The surface this binder covers is mostly beta strands, with a broad patch of aromatic and aliphatic side chains bordered by polar loops. It belongs to a DUF2147 domain-containing protein from Flavobacteriaceae. Every structure and every effect on binding described here is computed, not measured.

The target sequence is: MKQLLLTFLCLITLISCAQNNDEIVGTWTVKNQYYEAEYEVVEYKGKFFGKIHYYNDGKNEYKGNNEKKDYFLTDVEKKGKKYINGKMYLPGGSYYEVIFTLKNKDKLEALMTVEGQPYKETWKRKKKK

The starting binder is: MKELIKKIEKKIKKIDKIIEKFRKRSEANGGGPIVNDTEFATYLLYYRILKDLLPELKKEAQQ

A model of the two together, with the target as the first chain:
């Protein structure tokens, strides 16, 4: 009786840990008439990081699955309803600072300054199929 | 605004040449998608952001 209860409690604990993801975590797409890109946002030590899964514009195709070296987006911090202080890296190690807003569970808006200009794009949550 | 547009167009052309070098290397190795090259992925990200921004700037310059 007591051993069954302990085993059951361990299972509940494991399930609870697996379900504790921030809404920004997941896989997101950006698509238009010229290209499709897919990003993954993960949480690490209370901050959020992004990696590139896929890009295709008909001529260039990229696939990524390297967890440690693919972070193009780092150190995003949740502050209320916004996700601030993110660093979106460029070749050579400089970066754009980016702010995200979850417009709803399936739409993530990225705002950054690119070459001195406000720039905004919408990431759509990738649906399971 | 016109100077910024020219600057961005030059950056796009430069990045396009770099991306082409990656693509030619991939073709020499049998083709297909380039896999797990973080440098390539970062160039693609920068490339697409600039290409998305440029039309918006051109519209503003004509208003």

The binder has two helices joined by a loop. Helix 2 lies across the target's Tyr55, Tyr62, Phe72, Leu90, Val114 and Tyr119. The loop runs beside the target strand carrying Glu61 and Lys63, and helix 1 reaches the target's Glu115 and Gln117. Each variant is made from, and compared with, the best design up to that point, which we call the parent sequence.

## Variant 1

I8A+D37Y+T42Y comes out behind in the prediction. In helix 1, the small Ala8 gives up the contact that Ile8 makes with the target's Glu115. Loop position 37 only grazes the target's Tyr62, before and after. In helix 2, Tyr42 keeps the target's Leu90 and Pro91, adds Phe72 and hydrogen-bonds to the Tyr71 backbone. Despite these additions the parent sequence stays, and we cannot say which mutation is costly.

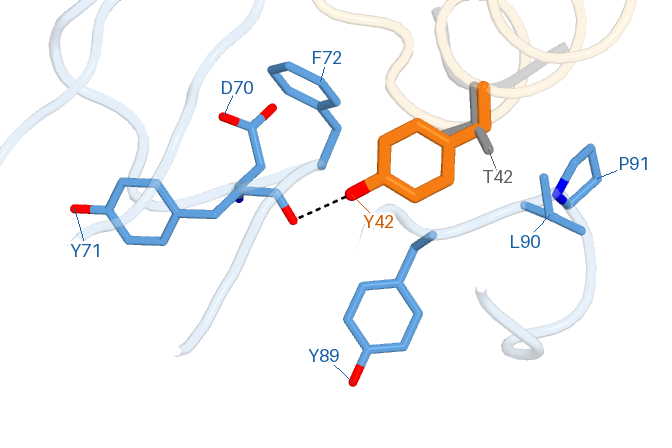
Binder mutation T42Y near the target's Tyr71, Phe72, Leu90 and Pro91, with the old side chain in gray, the new one in orange and target residues in blue. Throughout, dashed lines are the polar contacts of just the one model drawn; the discussion ignores those that don't recur across predictions.

## Variant 2

L4Y is predicted to impair binding. Leu4, near the start of helix 1, rests against the target's Gln117, whereas tyrosine loses that contact and only brushes Glu115. The long, rigid ring probably fits this spot less well than a compact aliphatic group, and leucine stays.

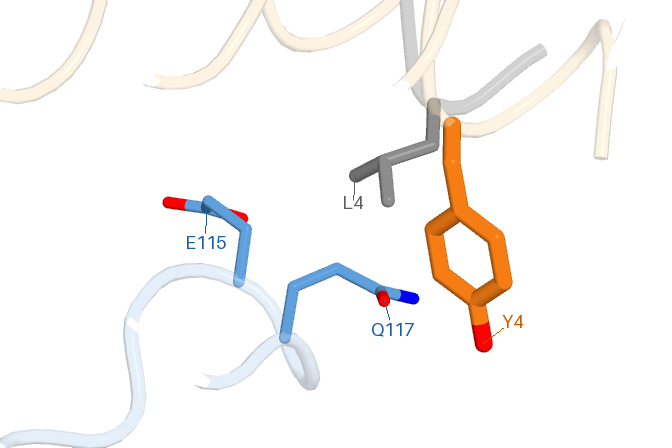
Binder mutation L4Y beside the target's Glu115 and Gln117.

## Variant 3

With V35T+F40Y+T42L, computed binding goes up. Loop position 35 remains at the fringe of the interface, and Tyr40 in helix 2 lies against the target's Tyr62 as phenylalanine does. Leu42 keeps the target's Leu90 and Pro91 and also reaches Phe72 and Tyr89. Trading a small polar residue for a larger hydrophobic one plausibly suits that patch, though this variant cannot separate the mutations. The binder's Lys11 loses its packing against the target's Glu115. All three mutations enter the parent sequence.

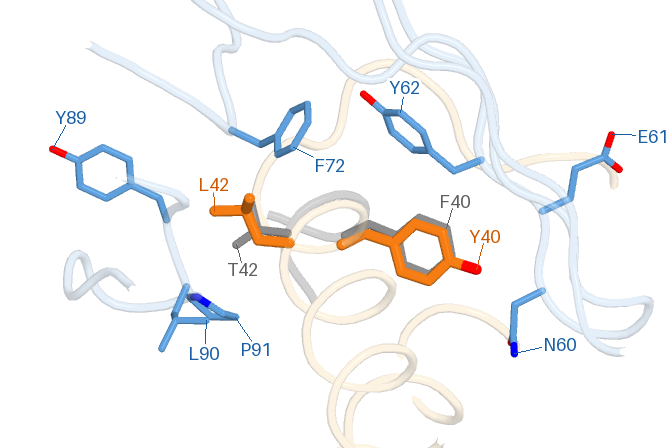
Binder mutations T42L and F40Y with the target's Tyr62, Phe72, Tyr89, Leu90 and Pro91.

## Variant 4

Predicted affinity decreases with K11L+L53I+L57Y. Leucine at 11 cannot form lysine's salt bridge to the target's Glu115, and the binder's Leu4 and Ile8 lose their contacts too. In helix 2, Ile53 keeps the target's Val114 but exchanges Gln117 for Tyr119, while Tyr57 keeps Gln117 and adds a hydrogen bond to the Val114 backbone. A general loosening of helix 1 may outweigh that addition. None of these mutations is kept.

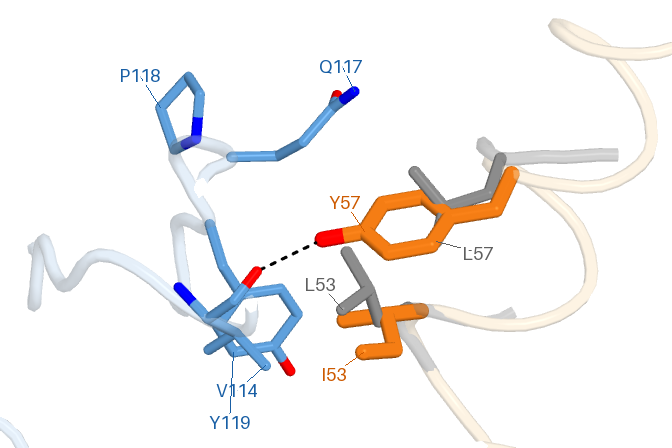
Binder mutations L53I and L57Y near the target's Val114, Gln117 and Tyr119.

## Variant 5

Y40K sends computed binding sharply down. Lysine hydrogen-bonds to the backbone of the target's Glu61, but gives up the ring's contact with Tyr62. The binder's Ile34 and Asn36 also lose their backbone hydrogen bonds to the target's Glu61–Lys63 strand. This suggests that a ring at 40 both covers Tyr62 and helps hold the loop in place, which a flexible, charged chain does poorly. Tyrosine is retained.

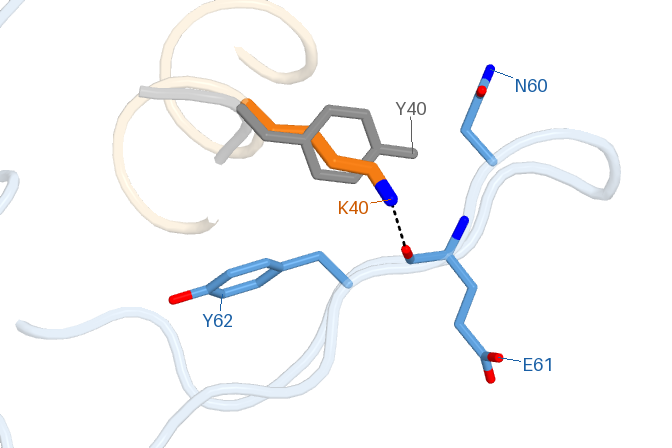
Binder mutation Y40K next to the target's Asn60, Glu61 and Tyr62.

## Variant 6

N36I also falls behind the parent sequence in the prediction. In the loop, Asn36 pairs its backbone with that of the target's Lys63, and both touches Asn65 and hydrogen-bonds to its backbone. Isoleucine has no polar side-chain group and makes only a glancing contact with the target's Lys68. The binder's Ile34 loses its bond to the target's Glu61 as well, so asparagine, which stays, appears to secure this stretch of loop.

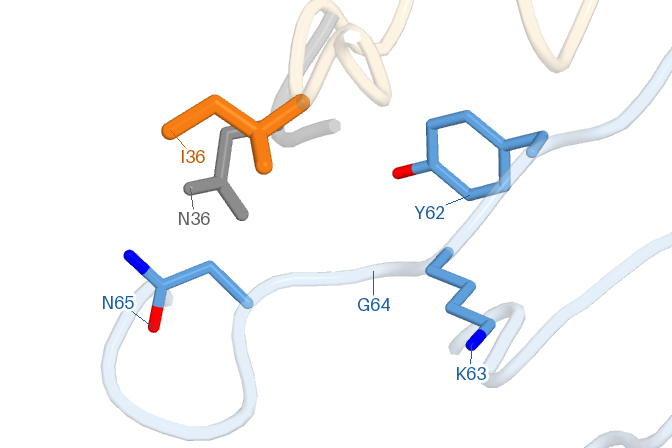
Binder mutation N36I alongside the target's Tyr62, Lys63, Gly64 and Asn65.

## Variant 7

T35I is predicted to improve binding. In the loop, threonine skims the target's Tyr62 and Lys63, and isoleucine skims only Lys63, so the contacts do not explain the gain. Isoleucine may favor an extended backbone or shelter the hydrocarbon part of that lysine. It is carried forward.

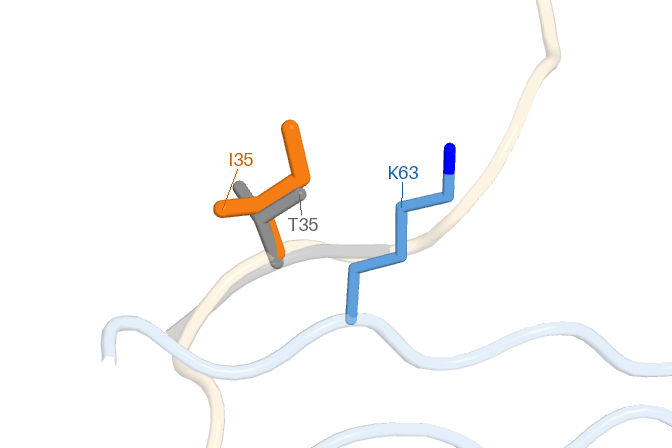
Binder mutation T35I beside the target's Lys63.

## Variant 8

Y40F leaves predicted affinity about the same. Phenylalanine keeps the contact with the target's Tyr62 and also meets Asn60. Taken with the lysine result, this points to the ring as the useful feature and the hydroxyl as dispensable. The parent sequence keeps Tyr40.

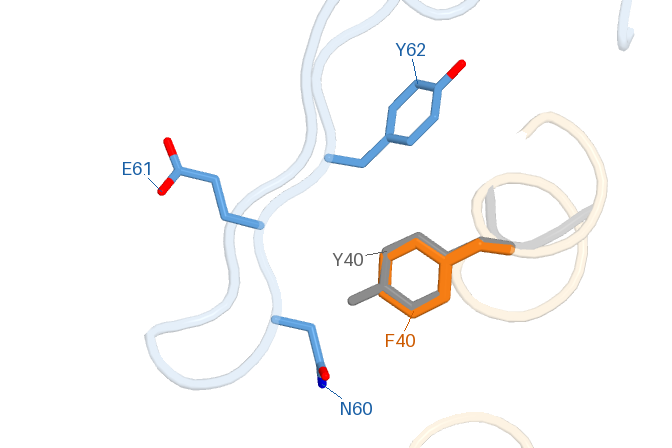
Binder mutation Y40F with the target's Asn60, Glu61 and Tyr62.

## Variant 9

Computed binding holds roughly steady with L57N. Late in helix 2, leucine touches the target's Gln117, while asparagine finds no lasting partner. Elsewhere, the binder's Lys59 gains a contact with the target's Tyr34, and the binder's Ile8 loses the target's Glu115. Either the leucine contact matters little or these shifts offset it. Leu57 remains.

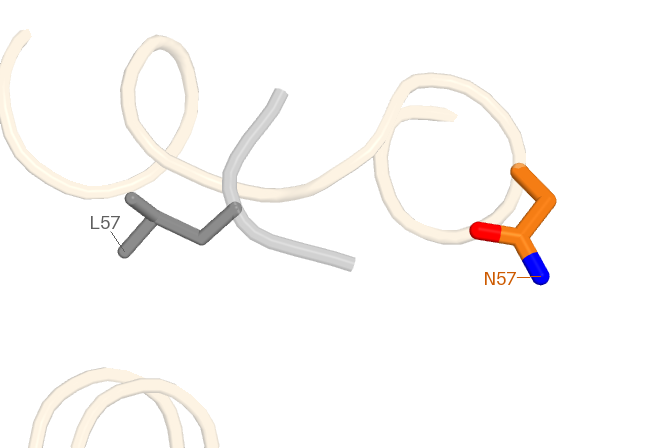
Binder mutation L57N, with the old binder laid onto the new pose and no target residue close enough to draw.

## Variant 10

K11N+I34F+Y43I comes out far behind in the prediction. Asn11 loses the salt bridge to the target's Glu115. Phe34 touches the target's Glu61 but lacks the backbone hydrogen bonds that Ile34 makes to Glu61 and Lys63, and the binder's Pro33 loses both of those residues too. In helix 2, Ile43 keeps the target's Pro91. The binder's Tyr46 gains a hydrogen bond to the target's Glu115 as the binder's Ile8 lets go of it. The unpaired loop is a likely cause, though no mutation is isolated, and the set is dropped.

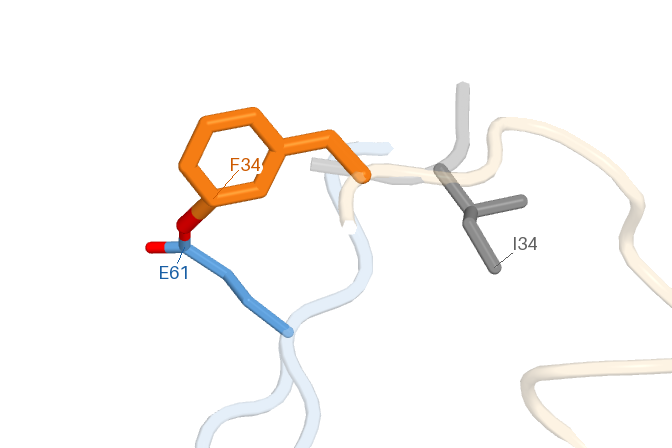
Binder mutation I34F next to the target's Glu61.

## Variant 11

L4I+I49F+L50A brings a large decrease in predicted affinity. Ile4 keeps the target's Gln117 but not Glu115, and Ala50 loses a faint contact with Val114. In the middle of helix 2, Phe49 adds the target's Met88, Tyr96 and Met112 to Val114 and Tyr119. Meanwhile the binder's Tyr46 leaves the target's Leu90 and Pro91 and hydrogen-bonds to Glu115, and the binder's Arg48 and Lys51 pick up the target's Glu121 and Tyr34, respectively. The bulky ring may be pushing the helix into a poorer position, but the other mutations could contribute. The parent sequence is unchanged.

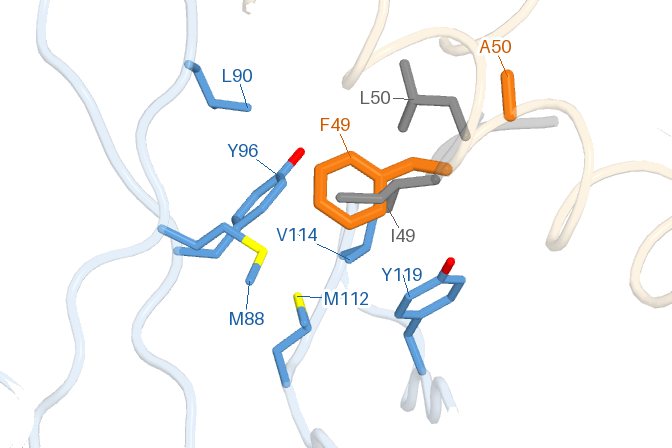
Binder mutations I49F and L50A near the target's Met88, Tyr96, Met112, Val114 and Tyr119.

## Variant 12

With L44I, computed binding goes down. Both isomers sit against the target's Tyr55 and Asn60, so the contacts offer no explanation. Isoleucine branches next to the backbone, which may suit helix 2 or the local shape less well. Leucine stays.

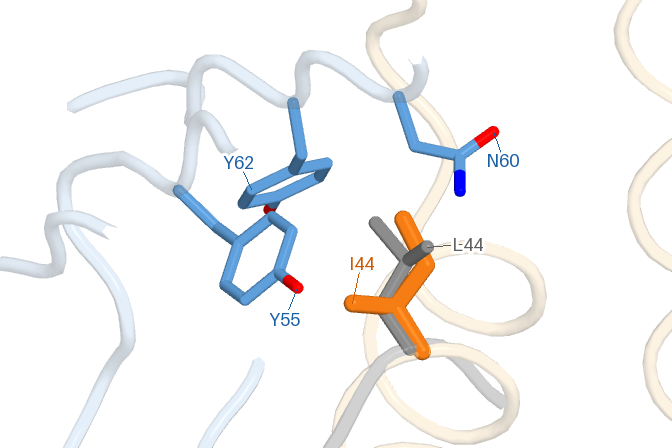
Binder mutation L44I with the target's Tyr55, Asn60 and Tyr62.

## Variant 13

Y46E comes out ahead in the prediction. In helix 2, tyrosine touches the target's Leu90, Pro91 and Tyr96. Glutamate keeps only Leu90 and sits near the like charge of Glu115, which hardly looks favorable. But the binder's Ile49 now reaches the target's Tyr96, its Asp52 hydrogen-bonds to the target's Asn32, and its Glu56 meets the target's Tyr119. Removing the ring may let the helix settle more closely, so the benefit could owe more to size than to charge. Glu46 joins the parent sequence.

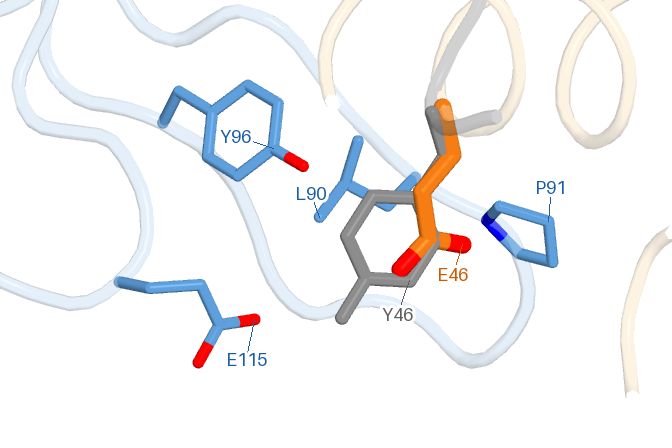
Binder mutation Y46E near the target's Leu90, Pro91, Tyr96 and Glu115.

## Variant 14

Predicted affinity decreases with P33L. In the loop, proline nestles against the target's Glu61 and Lys63, while leucine only brushes Lys59 and Glu61. The binder's Ile34 loses its backbone bonds to that strand, and Ile35 loses its contact with the target's Lys63. Proline restricts the backbone and may shape the loop for pairing. It is kept.

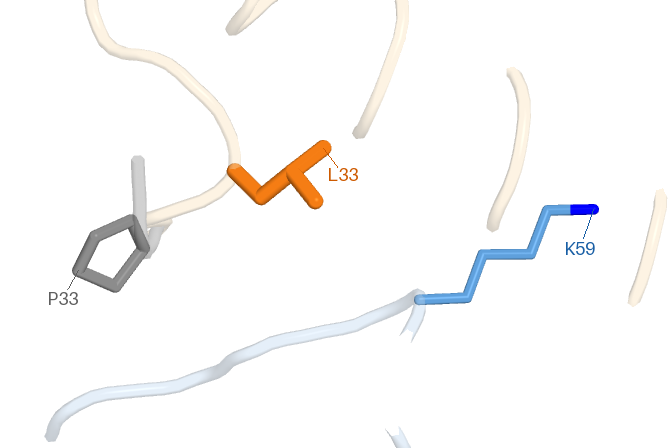
Binder mutation P33L near the target's Lys59, with the old binder laid onto the new pose.

## Variant 15

P33A is likewise predicted to impair binding. Alanine makes no lasting target contact, and the binder's Ile34 and Asn36 both lose their backbone bonds to the target strand. Since a larger and a smaller replacement each undo the pairing, proline's ring probably matters more than its volume. Pro33 stays.

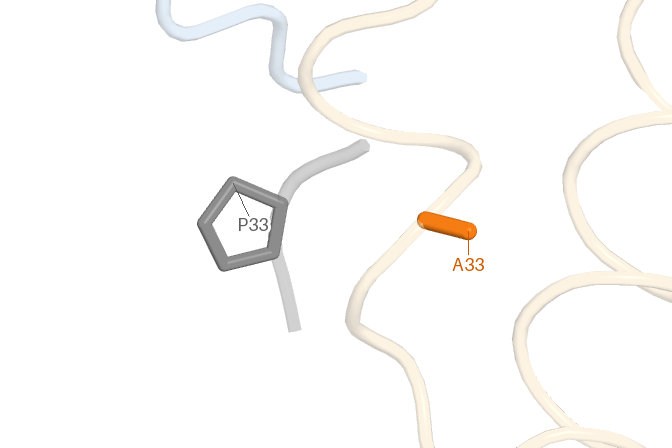
Binder mutation P33A, with the old binder laid onto the new pose and no target residue near enough to show.

## Variant 16

L4I makes little difference to computed binding. Isoleucine meets the target's Gln117 just as leucine does, so this spot seems to accept either aliphatic shape more readily than tyrosine. It also hints that variant 11 suffers mainly at position 49 or 50, although the parent sequence has changed since then. Leu4 is retained.

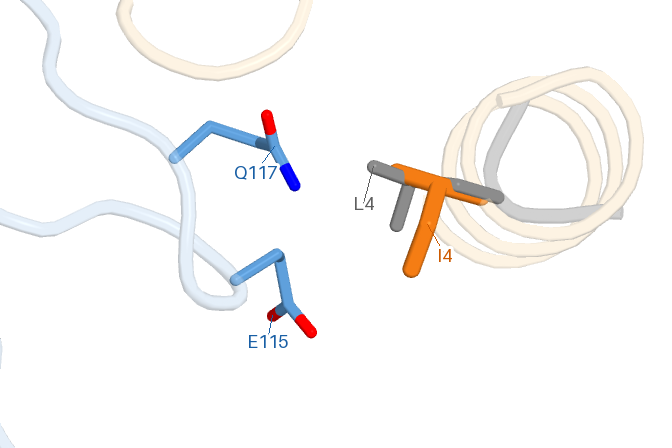
Binder mutation L4I beside the target's Glu115 and Gln117.

## Variant 17

K11N comes out about level in the prediction. Asparagine gives up the salt bridge and close contact with the target's Glu115, and the binder's Glu46 no longer lies near that like charge. The salt bridge may be worth little, or relief of the repulsion may compensate. Lys11 stays, but its loss alone looks unlikely to explain variants 4 and 10.

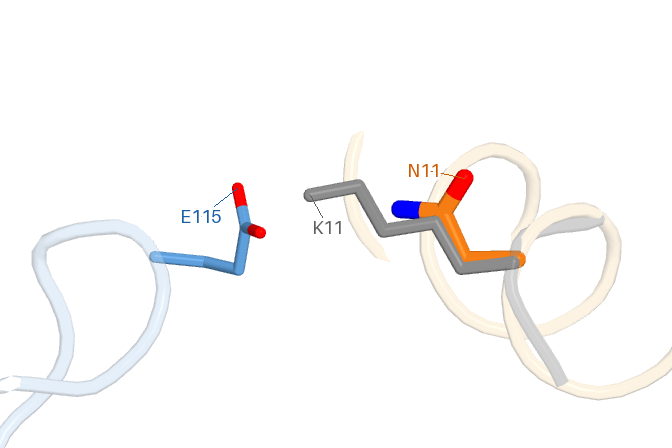
Binder mutation K11N next to the target's Glu115.

## Variant 18

With I34V+L42M+L53I, predicted affinity decreases. Val34 touches the target's Glu61 and Lys63 without pairing with their backbone. The binder's Pro33 loses its contacts there, while Ile35 forms a backbone bond to the target's Glu61, suggesting that the loop has slipped. Met42 adds the target's Tyr89 to Leu90 and Pro91, and Ile53 exchanges the target's Tyr119 for Gln117. The loop shift may be responsible, but the effects cannot be separated, and these mutations are not kept.

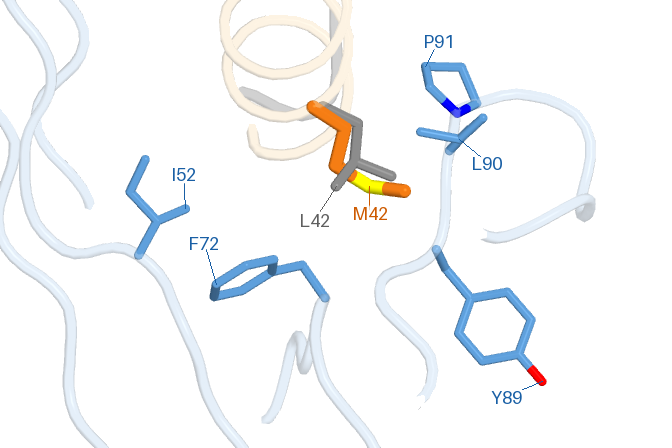
Binder mutation L42M with the target's Ile52, Phe72, Tyr89, Leu90 and Pro91.

## The resulting design

The best design overall is variant 13, which differs from the start by V35I+F40Y+T42L+Y46E. It comes out far ahead of the starting binder in the prediction, and its interface is modelled with confidence.

Its sequence is: MKELIKKIEKKIKKIDKIIEKFRKRSEANGGGPIINDTEYALYLLEYRILKDLLPELKKEAQQ

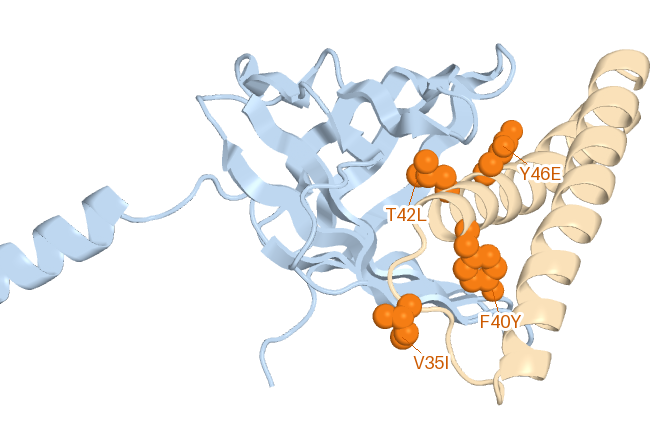
The whole final complex, with the target in pale blue, the binder in pale orange and the side chains that differ from the start as orange spheres.

## What this target wants

The predictions favor a binder loop that pairs, backbone to backbone, with the target's Glu61–Lys63 strand. Keep proline at binder position 33 and asparagine at 36, and prefer isoleucine to threonine at 35. Isoleucine is also the safer choice at 34, where replacements appear only in combinations. Every variant that disturbs this pairing is predicted to bind less well.

On helix 2, the predictions favor an aromatic ring at 40 against the target's Tyr62, leucine at 44 against Tyr55, and glutamate over tyrosine at 46. Leucine at 42 suits the target's Leu90 and Pro91, though it is never tested alone. In the final model, the binder's Leu45, Ile49 and Leu53 cover hydrophobic surface, while its Arg48 and Asp52 hydrogen-bond to target tyrosines, and Arg48 forms a salt bridge with the target's Glu121.

The periphery is more tolerant, with isoleucine at 4 and asparagine at 11 or 57 each changing computed binding little. Avoid lysine at 40, tyrosine at 4 and isoleucine at 36 or 44, and be wary of phenylalanine at 34 or 49. Across these predictions, a side chain that touches more of the target is no guarantee of improvement, and what seems to count is how well the loop and helix sit as a whole.